Side-chain preferences of a minibinder for an archaeal DUF3800 protein

The chemical problem at this site is that nonpolar and charged side chains lie side by side on a largely helical surface. Covering the nonpolar ones is favorable, but taking water away from their charged neighbors has a cost. The target is a DUF3800 domain-containing protein from Archaea, and the binder is a minibinder of 63 residues. All structures and binding outcomes here come from computed models of the complex, not from measurements.

Target sequence: MKIDFDYYIFIDYSENLLGYFIIEKEKINDISQKISRFSHFRELKNKSAYLHSINKIIENNNLKGYFLKLKIRSLRETPEIYADLLEFIKNKNTYLIFISIDDKQYSNFERLIKNVDTINNKIIKESQLKKDSLEYRLSLVIDTLLNIERLRYNKGKKVRQSY

Starting binder sequence: GFKRTLDNIIDIVKEMMTPRNAAEVILMLYNREKGRGLTEDQLAYMRKKIRELEEEAEALEAQ

A model of the two together, with the target as the first chain:
Amino acid sequence: MKIDFDYYIFIDYSENLLGYFIIEKEKINDISQKISRFSHFRELKNKSAYLHSINKIIENNNLKGYFLKLKIRSLRETPEIYADLLEFIKNKNTYLIFISIDDKQYSNFERLIKNVDTINNKIIKESQLKKDSLEYRLSLVIDTLLNIERLRYNKGKKVRQSY
Amino acid sequence: GFKRTLDNIIDIVKEMMTPRNAAEVILMLYNREKGRGLTEDQLAYMRKKIRELEEEAEALEAQ
Repeated sequence: MKIDFDYYIFIDYSENLLGYFIIEKEKINDISQKISRFSHFRELKNKSAYLHSINKIIENNNLKGYFLKLKIRSLRETPEIYADLLEFIKNKNTYLIFISIDDKQYSNFERLIKNVDTINNKIIKESQLKKDSLEYRLSLVIDTLLNIERLRYNKGKKVRQSY
Repeated sequence: GFKRTLDNIIDIVKEMMTPRNAAEVILMLYNREKGRGLTEDQLAYMRKKIRELEEEAEALEAQ
């Protein structure tokens, strides 16, 4: 049985960073035409050109303003993200989680979420999404944001606006 | 109930991270739940669990 969802949570985990955003259902159509240029970062041949172009799109369209919440944190700071997710899930009735992480970490996330919330079909892996779907495109947004932060972190800078 | 759910959360997060980080997760949940309808017994149980995790962390960090 499919449940209508008020909130969509996108989570991506890559190497030393864990990030998520939450977008309200009514904002999804508004953002859809503004995210068509997002691509899967790992598959790109010219990552530098992509990031320069995509950063302009993010800024010019105020993309971060579409999210109810957006955080990207290093492994040392990941407790904040887990506390955010557990609090949100405990206090919200209808949400759907889209997640891109490895299978071992996915199993732990699934167990954690199911312990707090008993509604089935609340977690979808990125690998299950059709590549031309809006949900897949939104998963590419968090993928790109995470890689922007990773490159800034690796150069010894921390972007304060990411919290 | 509350106690069983918290114990399960703690068991799972201890598989995902160090005891120090697990303590931080539970402490953040505790601080966010204060004044939100939890009973004093529930809050005391959370504090007890946080202390236990911090003691585990200190023991490991002393090695």

The binder's first helix lies against the target's Arg111, Leu112 and Asn115, while its second follows the target from Pro79 to Lys90. Each candidate is one mutation of the running best, initially this starting design.

We begin with Arg32 to Thr, in the binder's second helix. The arginine forms salt bridges with the target's Asp84 and Glu87 and hydrogen-bonds to the backbone of Ala83, though it also sits near the like-charged Lys71. After the mutation, the binder is predicted to show a large loss in affinity. No reliable bound arrangement emerges, probably because a short, neutral threonine cannot pair with those acids.

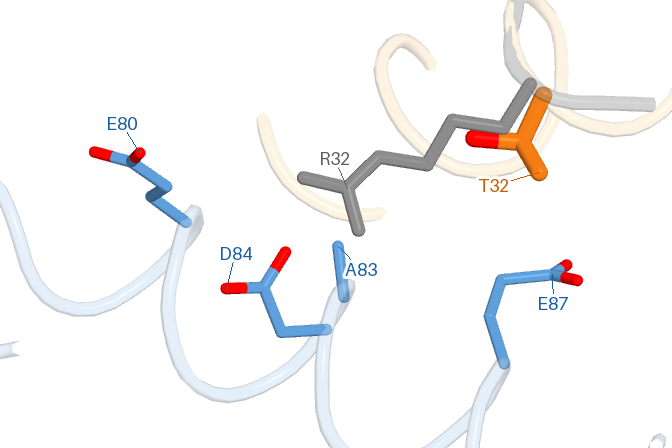
Binder Arg32 to Thr, with the old side chain gray, the new one orange, and target Glu80, Ala83, Asp84 and Glu87 blue. These views use one predicted model apiece and draw its polar contacts as dashes; the text goes by what most predictions agree on, which may be fewer bonds.

Asn21 to Leu changes a second-helix residue that rests on the target's Pro79. In the model, this seems to help binding, and it becomes the running best. Leucine keeps Pro79 and also reaches the target's Arg76, although binder Ile9 loses touch with target Val116. A nonpolar side chain plausibly suits the proline ring and the arginine's hydrocarbon stem better than an amide does.

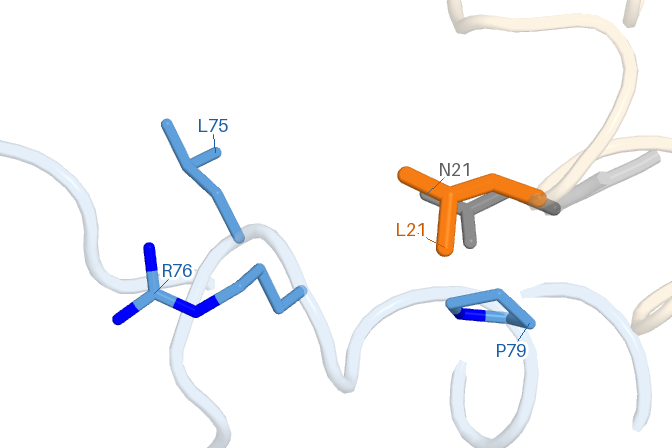
Binder Asn21 to Leu, beside target Leu75, Arg76 and Pro79.

Met16 to Asn alters the first helix where it lies against the target's Tyr82 and Asn108. The mutation severely compromises predicted affinity. The complex is too uncertain to read contacts from, but asparagine is shorter and more polar, and presumably covers the tyrosine ring poorly.

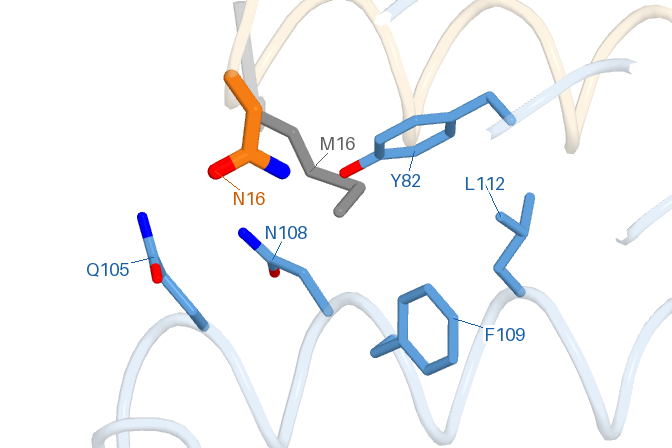
Binder Met16 to Asn, among target Tyr82, Asn108, Phe109 and Leu112.

Arg32 to Tyr puts an aromatic ring in place of the binder's partner for target Asp84 and Glu87. Computed binding is far down against the running best. Tyrosine touches the target's Ala83 and Glu87 and hydrogen-bonds to Asp84, but the salt bridges at this position disappear, and binder Leu21, Val25 and Met28 lose some packing. Binder Glu33 also ends up near target Glu87, acid against acid. A neutral hydrogen bond apparently cannot replace the charge.

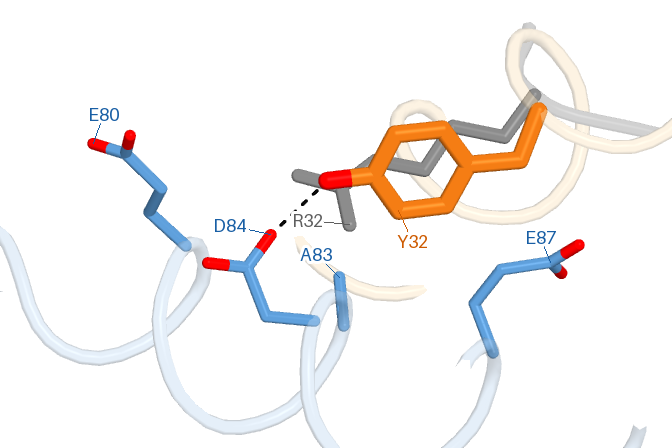
Binder Arg32 to Tyr, facing target Ala83, Asp84 and Glu87.

Ile9 to Tyr enlarges a first-helix residue that sits on the target's Leu112. With this change, the binder is expected to lose much of its affinity. It cannot be placed on the target with confidence; my inference is that a long ring with a polar tip fits badly in a spot suited to a compact aliphatic group.

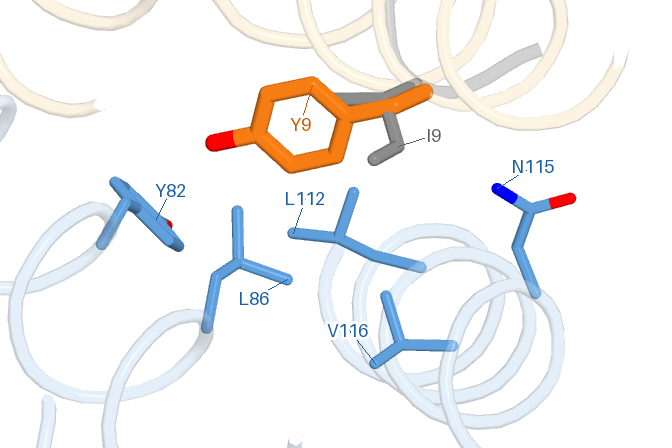
Binder Ile9 to Tyr, overlaid on the earlier design's pose, with target Leu86, Leu112, Asn115 and Val116.

Glu24 to Asp shortens a second-helix side chain that touches the target's Pro79. This seems not to matter for predicted binding, and the running best keeps its glutamate. Aspartate still meets the proline, which suggests that the extra methylene contributes little.

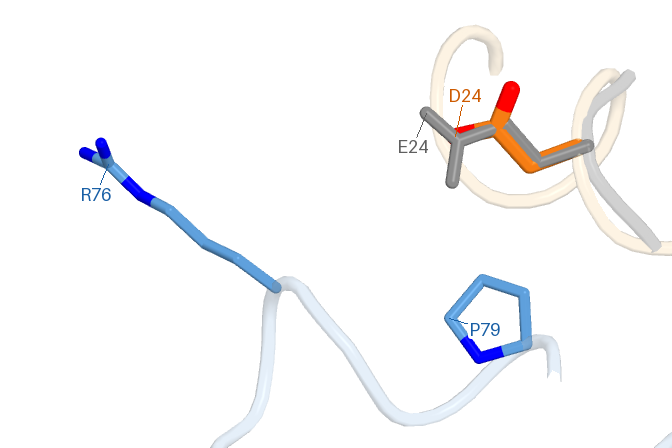
Binder Glu24 to Asp, near target Arg76 and Pro79.

Arg32 to Ile swaps the binder's link to target Ala83, Asp84 and Glu87 for a branched hydrocarbon. The mutation sharply reduces modelled affinity. No dependable pose results, and the likely trouble is that isoleucine offers the carboxylates neither a charge nor a side-chain hydrogen bond.

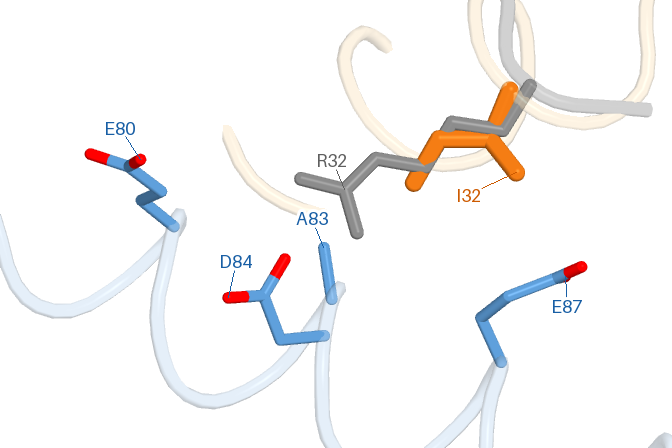
Binder Arg32 to Ile, with target Glu80, Ala83, Asp84 and Glu87.

Ile9 to Asn places a small amide where the binder's isoleucine meets target Leu112. Predicted binding falls far below that of the running best. Asparagine still touches Leu112 and adds a hydrogen bond to the target's Asn115; elsewhere, binder Met16 gains target Phe109 and binder Leu21 loses target Arg76. The new bond probably fails to repay the cost of burying an amide. Together with the tyrosine result, this argues for a medium-sized nonpolar residue here.

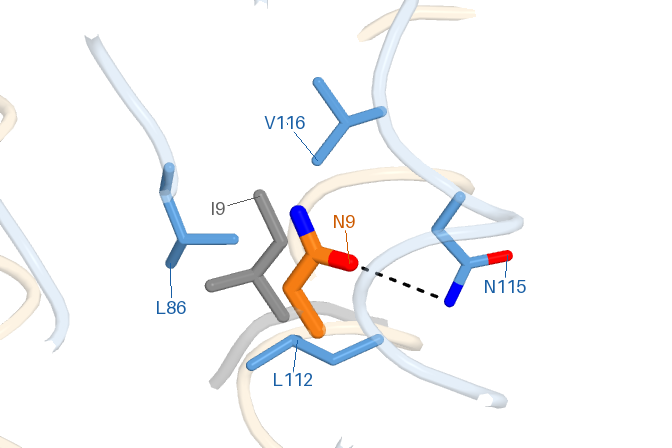
Binder Ile9 to Asn, beside target Leu86, Leu112, Asn115 and Val116.

Ile12 to Trp changes a first-helix residue nestled among the target's Asn108, Arg111 and Leu112. After this mutation, the binder shows a large computed loss in affinity. The prediction gives no trustworthy placement. Since isoleucine already has close neighbors, the indole may simply be too big to let the helices meet.

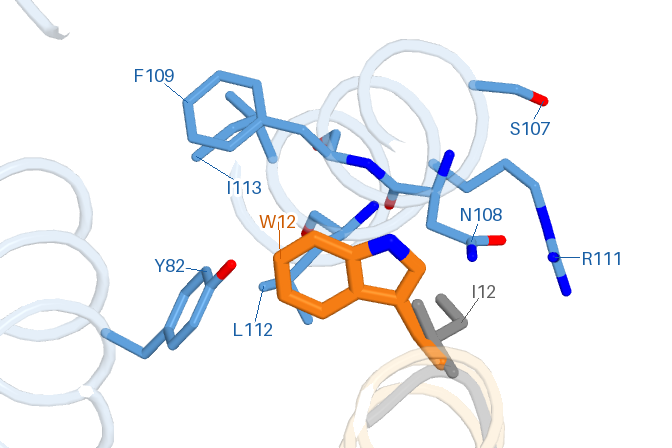
Binder Ile12 to Trp, overlaid on the earlier design's pose, with target Asn108, Phe109, Arg111 and Leu112.

Arg32 to Gly removes the binder side chain that bridges to target Asp84 and Glu87. This seems to hurt predicted binding badly. Glycine only grazes Glu87, and binder Val25 comes away from target Tyr82. Binder Ile9 and Leu29 pick up target Val116 and Glu87 respectively, apparently without making up for the missing charge. Glycine may also loosen the helix.

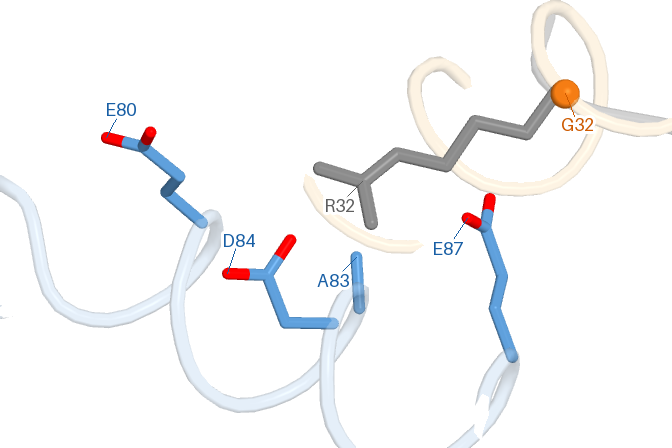
Binder Arg32 to Gly, opposite target Ala83, Asp84 and Glu87.

Glu24 to Val makes the binder's acidic neighbor of target Pro79 nonpolar. The mutation leaves predicted affinity about the same and is not carried forward. Valine retains the proline contact, and binder Met16 gains one with target Phe109. As with aspartate, the contact survives, so neither charge nor length looks decisive here.

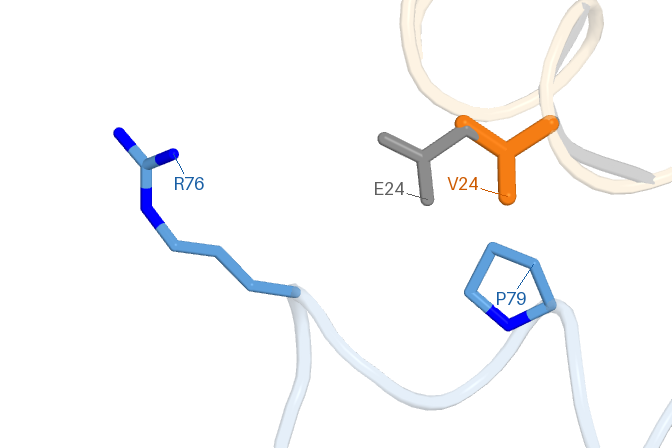
Binder Glu24 to Val, near target Arg76 and Pro79.

Arg32 to His offers the target's Asp84 and Glu87 an imidazole instead of the binder's guanidinium group. Modelled binding is steeply down against the running best. Histidine contacts only Glu87, which loses its salt bridge to binder Arg36 and now lies near binder Glu33. Binder Val25 also loses target Tyr82. Being shorter and mostly uncharged at neutral pH, histidine is probably a poor stand-in for arginine.

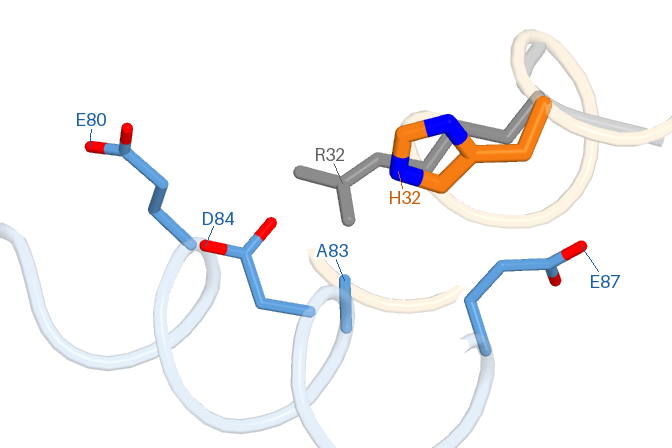
Binder Arg32 to His, facing target Ala83, Asp84 and Glu87.

Met16 to His brings a polar ring to the binder position that touches target Tyr82 and Asn108. After the swap, the binder is expected to bind far more weakly. Its position on the target is unresolved. Histidine and asparagine are both more polar and less pliable than methionine, which points to a need for flexible, nonpolar packing.

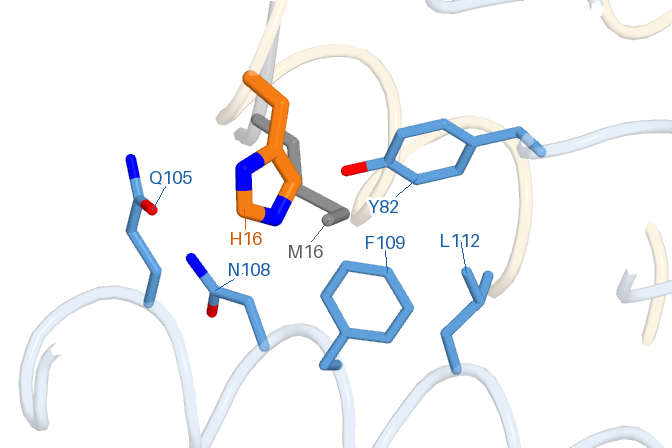
Binder Met16 to His, among target Tyr82, Asn108, Phe109 and Leu112.

Val25 to Tyr adds bulk where the second helix meets the target's Pro79 and Tyr82. By the computation, this seems to do binding great harm. Tyrosine keeps those neighbors and adds target Ala83, yet binder Asn8 loses its hydrogen bond to target Asn115, and binder Leu29 and Arg32 lose packing against target Leu86 and Asp84 respectively. The ring may act as a wedge, gaining locally while disturbing the wider interface.

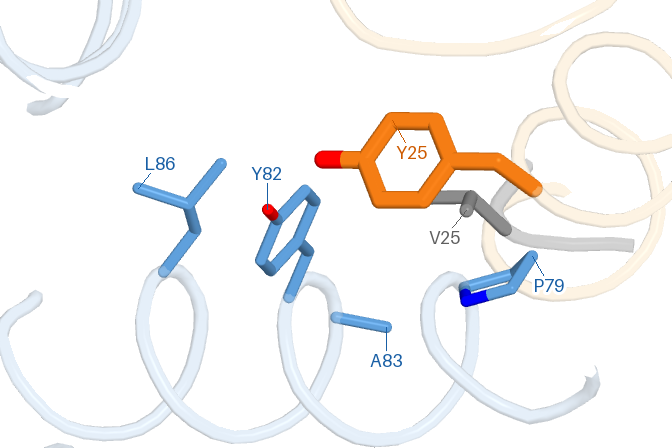
Binder Val25 to Tyr, against target Pro79, Tyr82, Ala83 and Leu86.

Val13 to Gln puts a longer, polar side chain at a first-helix contact with the target's Leu112. The mutation greatly weakens predicted affinity. There is no convincing complex to inspect, but an amide beside leucine would likely give up water without finding a hydrogen-bonding partner.

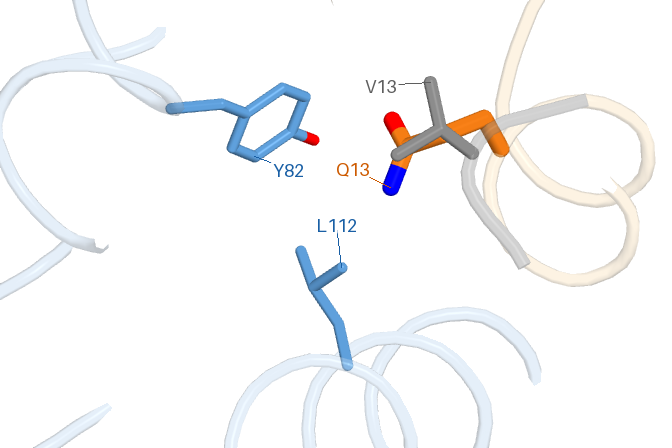
Binder Val13 to Gln, beside target Tyr82 and Leu112.

Val13 to Leu lengthens the same binder residue, which rests on target Leu112, while keeping it nonpolar. Predicted binding is up, and this candidate, carrying both Leu13 and Leu21, becomes the running best. Leucine has the same partner as valine, and binder Thr5 loses a backbone hydrogen bond to target Asn115, so the contacts alone do not explain the gain. A snugger hydrophobic fit is plausible and would agree with the glutamine result.

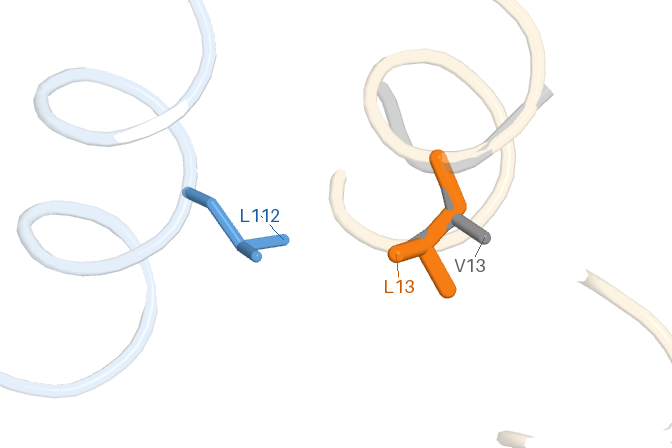
Binder Val13 to Leu, beside target Leu112.

Met28 to Tyr changes a second-helix residue lying across the target's Pro79, Glu80 and Ala83. After this mutation, the binder is predicted to lose affinity relative to the running best, so methionine stays. Tyrosine touches the same residues, leaving no obvious cause; perhaps a rigid ring follows this surface less well than a flexible chain.

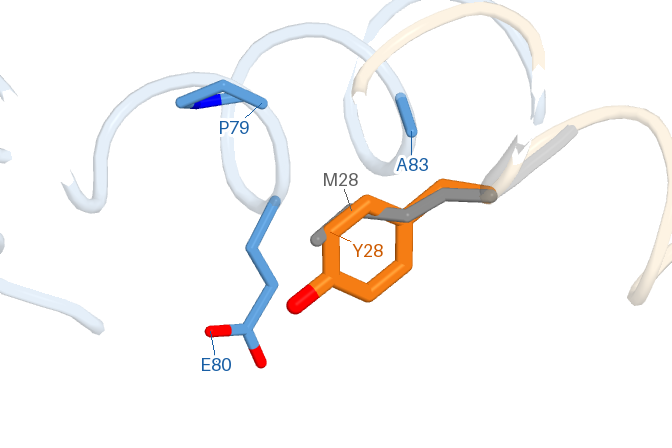
Binder Met28 to Tyr, over target Pro79, Glu80 and Ala83.

Arg32 to Ile, now in the binder that carries Leu13, again replaces the residue paired with target Asp84 and Glu87. It seems to hurt modelled binding, though by less than it did against the earlier running best, and arginine is retained. Isoleucine rests against Glu87, and binder Met16 gains target Leu112. Better packing on the first helix may cushion the loss, but it does not appear to replace the salt bridges.

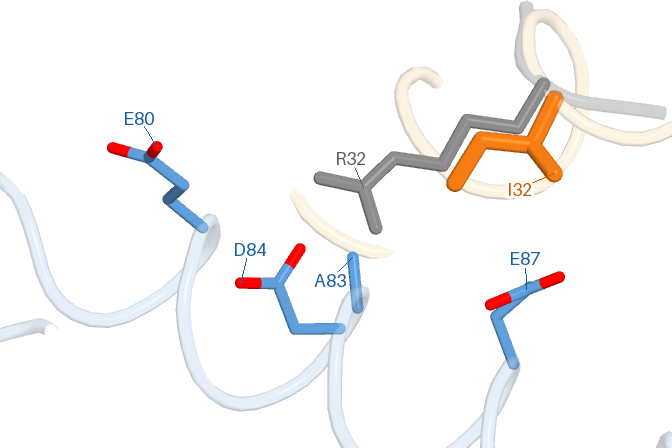
Binder Arg32 to Ile, facing target Glu80, Ala83, Asp84 and Glu87.

The best design overall combines Asn21 to Leu with Val13 to Leu. Its predicted binding is far better than that of the start, and its interface is modelled with confidence.

Final binder sequence: GFKRTLDNIIDILKEMMTPRLAAEVILMLYNREKGRGLTEDQLAYMRKKIRELEEEAEALEAQ

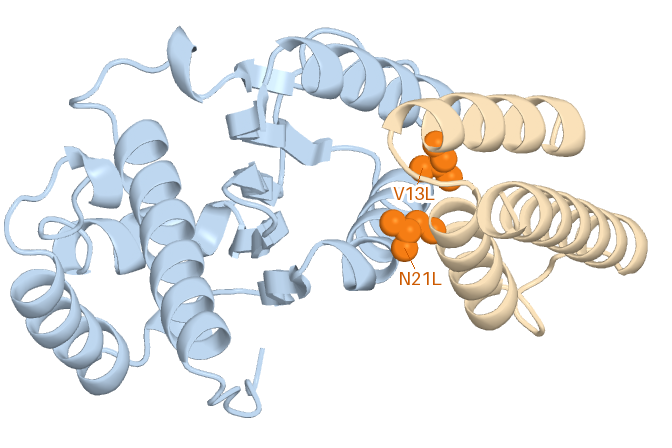
The whole final complex, with the target pale blue, the binder pale orange, and binder Leu13 and Leu21 as orange spheres.

The predictions favor a closely fitted nonpolar center bordered by complementary charges. On the binder's first helix, that means Ile9, Ile12 and Leu13 around target Leu112, and a flexible Met16 against target Tyr82, Asn108 and Phe109. On the second, it means Leu21 over target Arg76 and Pro79, a small Val25 against target Pro79 and Tyr82, and Met28 reaching target Ala83. Binder position 32 wants the length and positive charge of arginine for target Asp84 and Glu87, whereas position 24 accepts glutamate, aspartate or valine about equally. Binder Glu15, Glu33 and Arg36 pair with target Arg111, Lys90 and Glu87 respectively, though no candidate tests their worth. What the predictions argue against in the binder is a polar side chain at position 9, 13 or 16, a bulky aromatic at 9, 12, 25 or 28, and giving up the charge at 32.